# Substitutions in a minibinder for inosine/xanthosine triphosphatase

The target is a bacterial inosine/xanthosine triphosphatase.

Target sequence: MKIALGSTSIDKANILKEILGEFFKDLEFQTYDVSSGITDQPLDEETTITGAINRAQTIRERNIKSDLFVGLEGGLSLIHNNYFLVCVVALINKKGDLFLGISSKLRLPKEVSEKIKKGERFGNVVREYQHKNKNDSVLYKFTECLINRKKLFSEAISNACAEYRNSSYF

Starting binder: DKEFDKEAKKLFEKYRDIYNKNGTLSLKEASEFQKSLQKLLDKFGYGGNGLFQSDDDDPEVKLLKKYFPDDLDKVVTLMVKSLPN

Modelled complex:
Amino acid sequence: MKIALGSTSIDKANILKEILGEFFKDLEFQTYDVSSGITDQPLDEETTITGAINRAQTIRERNIKSDLFVGLEGGLSLIHNNYFLVCVVALINKKGDLFLGISSKLRLPKEVSEKIKKGERFGNVVREYQHKNKNDSVLYKFTECLINRKKLFSEAISNACAEYRNSSYF
Amino acid sequence: DKEFDKEAKKLFEKYRDIYNKNGTLSLKEASEFQKSLQKLLDKFGYGGNGLFQSDDDDPEVKLLKKYFPDDLDKVVTLMVKSLPN
Repeated sequence: MKIALGSTSIDKANILKEILGEFFKDLEFQTYDVSSGITDQPLDEETTITGAINRAQTIRERNIKSDLFVGLEGGLSLIHNNYFLVCVVALINKKGDLFLGISSKLRLPKEVSEKIKKGERFGNVVREYQHKNKNDSVLYKFTECLINRKKLFSEAISNACAEYRNSSYF
Repeated sequence: DKEFDKEAKKLFEKYRDIYNKNGTLSLKEASEFQKSLQKLLDKFGYGGNGLFQSDDDDPEVKLLKKYFPDDLDKVVTLMVKSLPN
């Protein structure tokens, strides 16, 4: 089964490989450097979803021979005036059918949210925040969840795969 | 950081030279490259299972684009294939 991923992040590719391996056998991966077509740091869930879809659809539109076209996008969701981290996965098949997986959400610390609102980069802000608080074991564990989004992407991939499996009955 | 840049240059030039000579990396070479790159990132605090919102903000992606600008997709694909499922 051929998988085309719209990212050159080795970490995203490895998480995708691990989770898809639970659902499919004989996987063949190819990565592609594609744009999300949206802002670098999505501030709402709909924009994050659009970015994931755009990455998958852009590969498919290149007429590349693949069974699944995949986009992974991290971003923010604004709920009751609080920013939450979310991850979205889009799977598109050869026919153009879309399957979406959305992760659970993690609330950002206020200090982190304020810096992101000022235009600072998420990765840099969270890494600095983690370093600043490296001796606080509770806070350190929380910042690990913000930096290491493996759990969130794994959830999103699994949710998209559950939708995909339902399509094979029709 | 000047020391990170120096060590990264040494590592990436080694595998760029192998890639340019042979037109590819073997799965063993791709695996060794990925392991060495992970150790380098860990040494300077960029390591772990970090997943950035943008690939452009990922130090690993930045280095790969810098040293393999025309072959990025091929090199990353080889590195992904070199790891067990």

All structures and binding effects here are computed, and only experiments could confirm them.

## D73S/L83V

Binder D73, in helix 4, lies against target T31 and Y32 and hydrogen-bonds to the D33 backbone. The loop residue L83 bonds to target K17 through its backbone. Is D73S/L83V predicted to bind more tightly or more loosely than the starting design?

More tightly, and it becomes the best design so far. S73 bonds to the backbones of target T31 and D33, while V83 keeps the K17 bond. Removing a negative charge beside D33 may help, though neither substitution is tested alone.

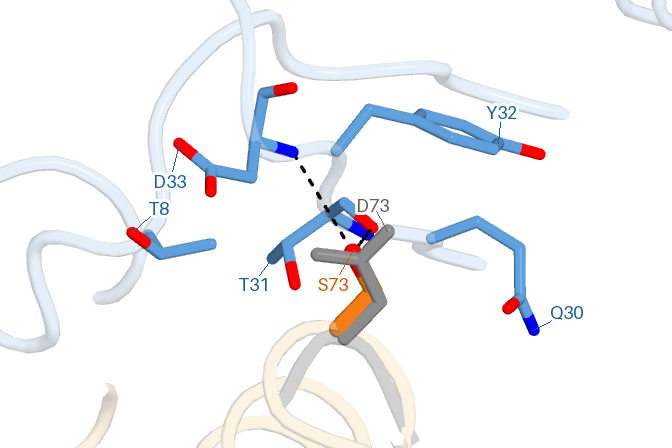
D73S beside target T31, Y32 and D33, with the old side chain gray, the new one orange and target residues blue. Each close-up shows one of several predicted models, with close polar atoms joined by dashes; the text goes by what most predictions agree on, which may be fewer bonds.

## Q38Y/E60I

Binder Q38, in helix 2, only grazes target D11. E60, in helix 3, rests on target I10 with its charge near D11. Should Q38Y/E60I go into affinity maturation?

Yes; it is predicted to boost binding, and both substitutions carry forward. Y38 lies against D11 and hydrogen-bonds to it, while I60 only brushes I10. The pair probably helps by giving D11 a partner and removing a repelling charge.

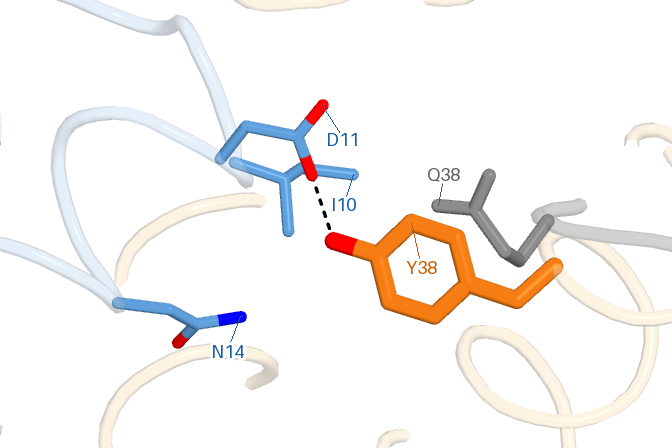
Q38Y near target I10, D11 and N14.

## S54L/D55T

In the loop between binder helices 2 and 3, S54 touches target D40. D55 hydrogen-bonds to target S7 and the T8 backbone and forms salt bridges with target K12 and R55. Would dropping S54L/D55T mean missing a better binder?

No, drop it; predicted binding declines. L54 reaches a patch including target G74 and F122, T55 moves to D40, and binder D56 takes over S7 and K12. This rearrangement apparently fails to replace the original polar network.

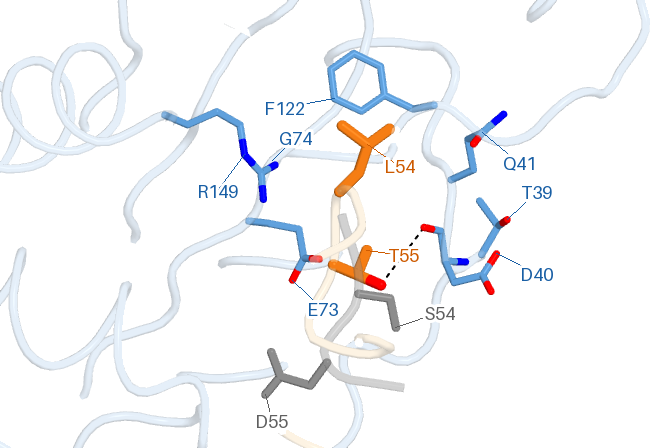
S54L/D55T near target D40, G74 and F122, with the old binder laid onto the new pose.

## F52S/V76L

The binder's loop residue F52 sits against target G123 and I147, and V76, in helix 4, against target T8, I10 and T31. Does F52S/V76L leave predicted binding unchanged?

No, it falls sharply. S52 makes only a backbone bond to target R149, leucine at 76 loses T31, and binder L51 loses several contacts. Removing the aromatic ring plausibly loosens the loop, but V76L may share responsibility.

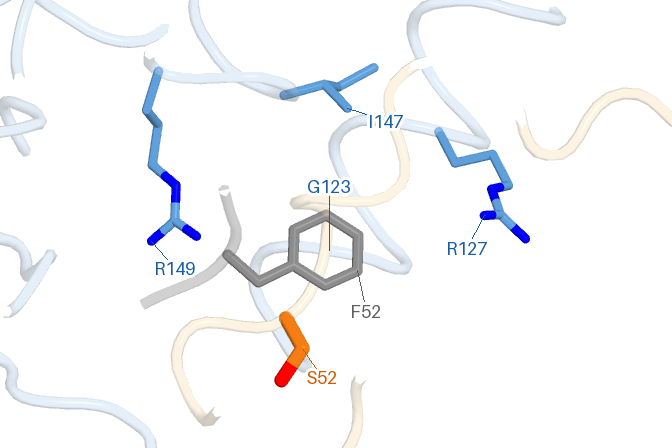
F52S near target G123, I147 and R149.

## G48T/D55L

Binder G48, in the same loop, lightly touches target D11 and I147, while D55 holds its polar network around target S7 and K12. Relative to the best design so far, is G48T/D55L expected to bind more tightly or more loosely?

More loosely. The pose shifts: T48 bonds to target E144, L55 settles near target G74 and F122, and several contacts with D11 vanish. Leucine cannot form aspartate's salt bridges, which probably contributes.

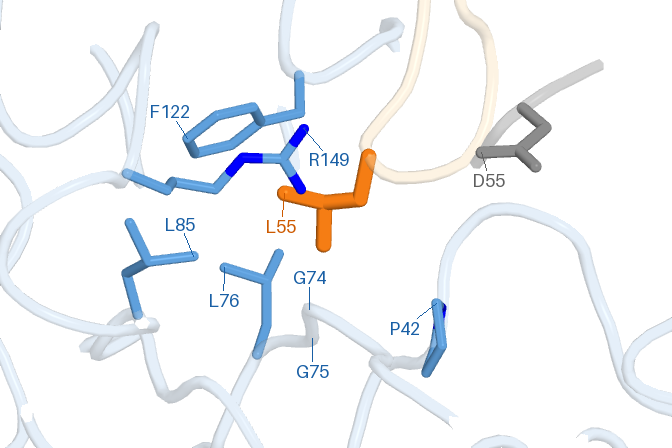
D55L near target G74, G75, L76 and F122, with the old binder laid onto the new pose.

## L37D/L51R

Binder L37, in helix 2, just reaches target I10. The loop residue L51 nestles among target D11, K12, I15, R149, K150 and F153. Does L37D/L51R merit a place in affinity maturation?

No; it is predicted to undermine binding. D37 has no lasting contact, and R51 retains only D11. A pocket lined with nonpolar groups and positive residues seems a poor home for arginine.

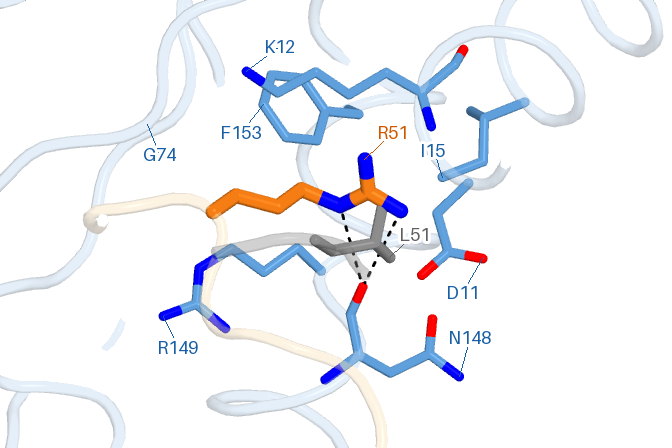
L51R near target D11, K12, I15, R149 and F153.

## V61I/K65M

In binder helix 3, V61 touches target S9 and K65 forms a salt bridge with target D33. If V61I/K65M is left off the panel, is a better binder lost?

No, its predicted binding is about the same, and it is not carried forward. I61 adds contact with target T8, while M65 gives up the salt bridge. Either the bridge matters little or the effects offset each other.

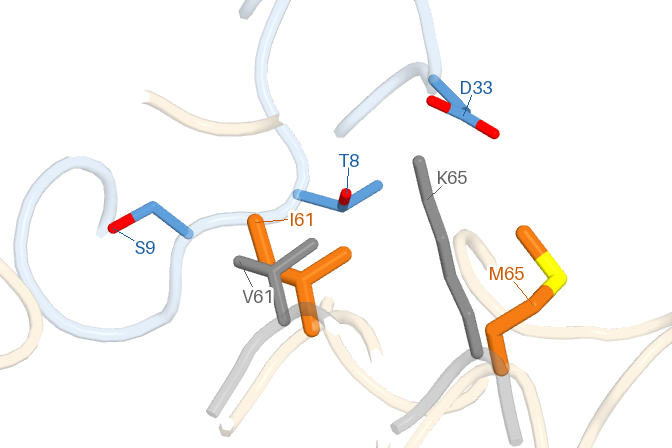
V61I/K65M beside target T8, S9 and D33.

## F52Q/V83I

Binder F52 leans on target G123 and I147, and V83 bonds to target K17 through its backbone. Is predicted binding the same with F52Q/V83I?

No, it goes down. I83 preserves the K17 bond, but Q52 trades the ring's packing for a backbone bond to target R149. As with serine, a polar side chain seems unable to stand in for the ring, although neither is tested alone.

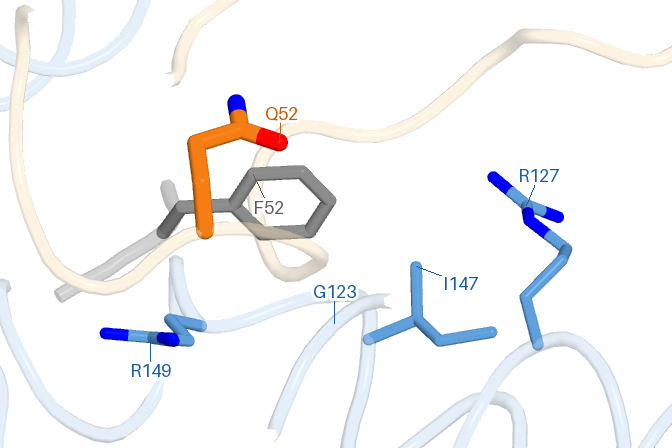
F52Q near target G123, I147 and R149.

## Y38I/L51S

Binder Y38 hydrogen-bonds to target D11, and L51 fills the pocket around target I15 and F153. Is Y38I/L51S modelled as tighter or looser than the best design so far?

Looser. I38 makes no steady contact, and S51 leaves the pocket, touching target I147 and bonding to R149 through its backbone. Serine is probably too small to replace leucine, and the lost D11 bond may add to the cost.

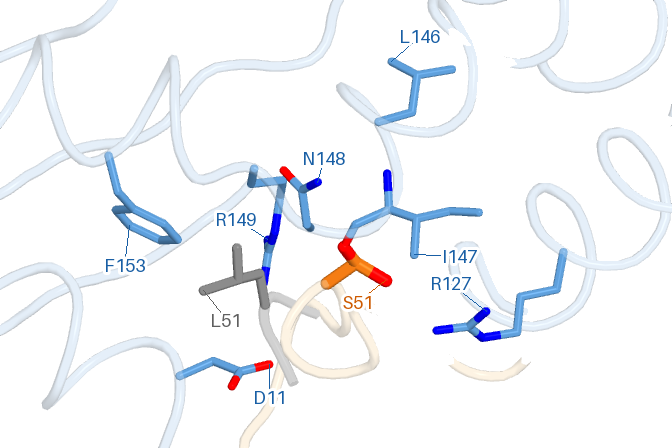
L51S near target I147, R149 and F153.

## Q34R/F52W

Binder Q34, in helix 2, touches target I10 and hydrogen-bonds to N14, while F52 rests on target G123 and I147. Should Q34R/F52W advance to affinity maturation?

It is optional; predicted binding is essentially unaffected, so the best design so far stays. R34 loses glutamine's contacts, whereas W52 keeps both partners and adds target F122. Position 52 appears to tolerate another aromatic ring, though a gain there could be masking a loss at 34.

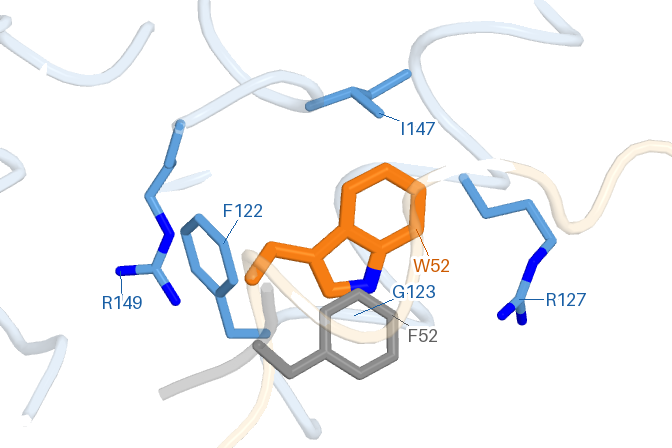
F52W near target F122, G123 and I147.

## N49I/L64F

The binder's loop residue N49 skims target R127, and L64, in helix 3, touches target I10. Would discarding N49I/L64F mean passing over a better binder?

Yes, keep it; it is predicted to bind better and becomes the best design so far. I49 lies against R127, while F64 has no steady target contact. Binder F52 moves off target G123 and onto V126, L146 and R149. Isoleucine may suit the hydrocarbon stretch of arginine and help seat the loop, but F64 could also act indirectly.

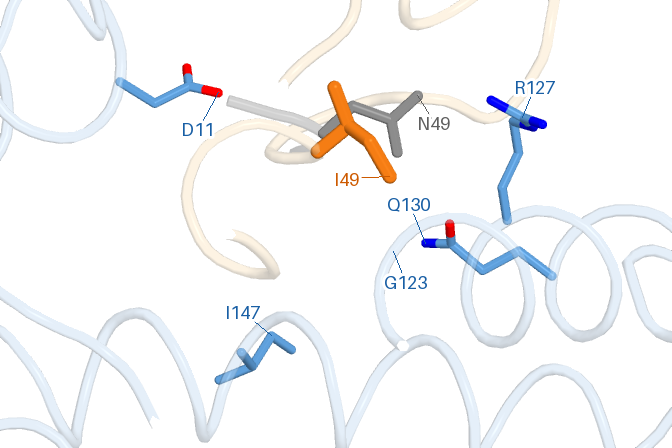
N49I near target R127, Q130 and I147.

## Y38W/Q53H

Binder Y38 now hydrogen-bonds to target D11 and N14. The loop residue Q53 touches target G123 and bonds to K12 through its backbone. Does Y38W/Q53H leave expected binding unchanged?

Yes, roughly, and it is not adopted. H53 keeps both contacts, and W38 exchanges the hydrogen bonds for packing on target I10 and D11. A large ring may be enough at 38, and the backbone bond at 53 needs no particular side chain.

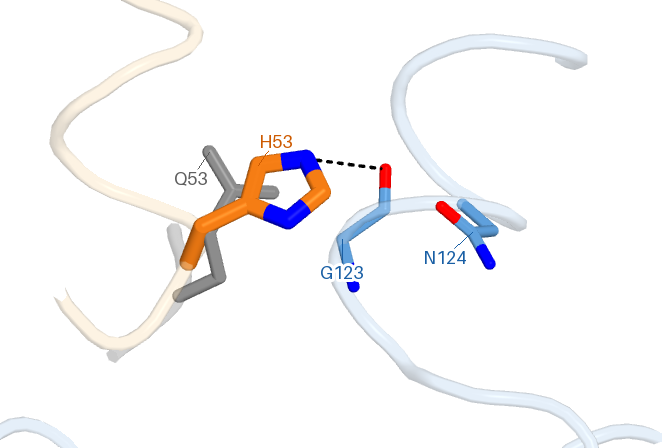
Q53H beside target G123 and N124.

## Y46R/D55E

In the binder's loop, Y46 lies against target R127, and D55 bonds to target S7 and T8 while pairing with the charges of target K12 and R55. Against the best design so far, is Y46R/D55E predicted to be tighter or looser?

Looser. R46 hardly reaches R127, whose charge may repel it. E55 keeps the hydrogen bonds but loses both salt bridges. Together with the threonine and leucine candidates, this suggests that aspartate's length matters as well as its charge.

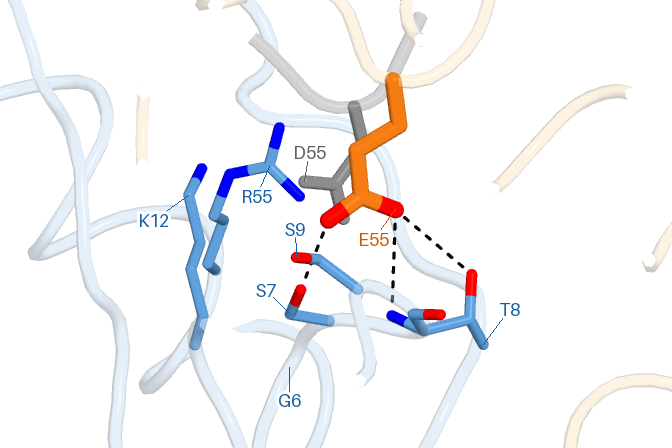
D55E near target S7, T8, K12 and R55.

## D58S/T77S

The binder's loop residue D58 makes slight contact with target S9. T77, in helix 4, hydrogen-bonds to target Q30 and T31. Does D58S/T77S belong in the affinity-maturation round?

No; it is predicted to weaken binding greatly. S58 has no lasting contact, and S77 keeps its bonds to T31 but loses the one to Q30. These small contact changes do not explain so large a drop.

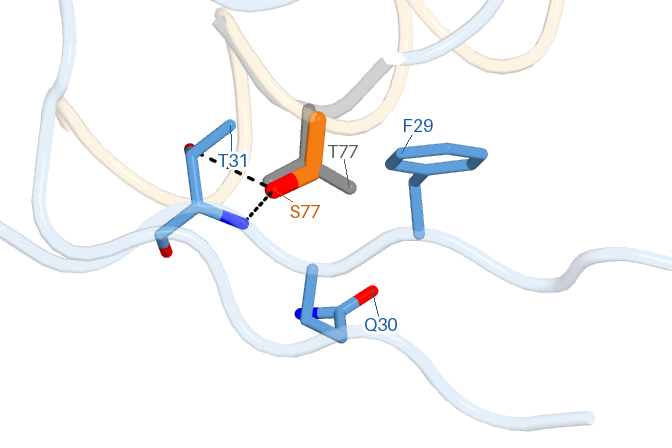
T77S beside target F29, Q30 and T31.

## Y38W/V80F

Binder Y38 bonds to target D11 and N14. V80, in helix 4, fits against target A13 and F29, with a backbone bond to K17. Would setting Y38W/V80F aside mean overlooking a better binder?

No, set it aside; predicted binding falls steeply. W38 only brushes D11 and N14, while F80 spreads across A13, N14, K17 and F29 and loses the backbone bond. Since Y38W was tolerated alongside Q53H, crowding by F80 is the likelier cause, though it is not isolated.

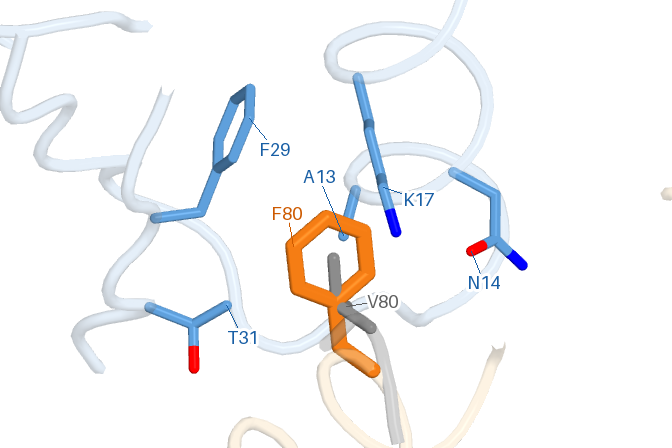
V80F near target A13, N14, K17 and F29.

## What this target wants from a binder

The best design overall combines D73S/L83V, Q38Y/E60I and N49I/L64F, and is predicted to bind far better than the starting design.

Final binder: DKEFDKEAKKLFEKYRDIYNKNGTLSLKEASEFQKSLYKLLDKFGYGGIGLFQSDDDDPIVKLFKKYFPDDLSKVVTLMVKSVPN

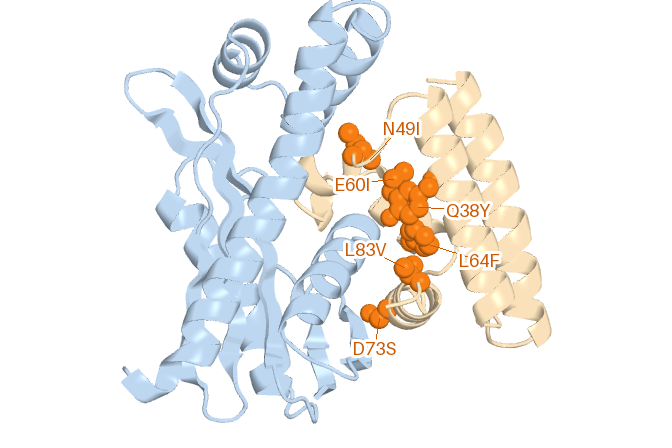
The final complex, with the target pale blue, the binder pale orange and side chains that differ from the start as orange spheres.

Because substitutions come in pairs, preferences at single positions are inferences. In the binder's central loop, the predictions favor isoleucine at 49 against target R127, leucine at 51 beside F153, and an aromatic ring at 52 near F122 and L146. At 55 they favor aspartate, which reaches target S7, T8, K12 and R55.

Around target D11, they favor tyrosine at binder position 38 and an uncharged residue at 60. Along helix 4, they favor serine at 73 and threonine at 77 to bond with the target's Q30 to D33 stretch, and compact valines at 76 and 80.

The predictions argue against polar or charged replacements for binder L51 and F52, against replacing D55 even with glutamate, and against a bulky ring at 80. They also discourage the seemingly mild D58S/T77S pair.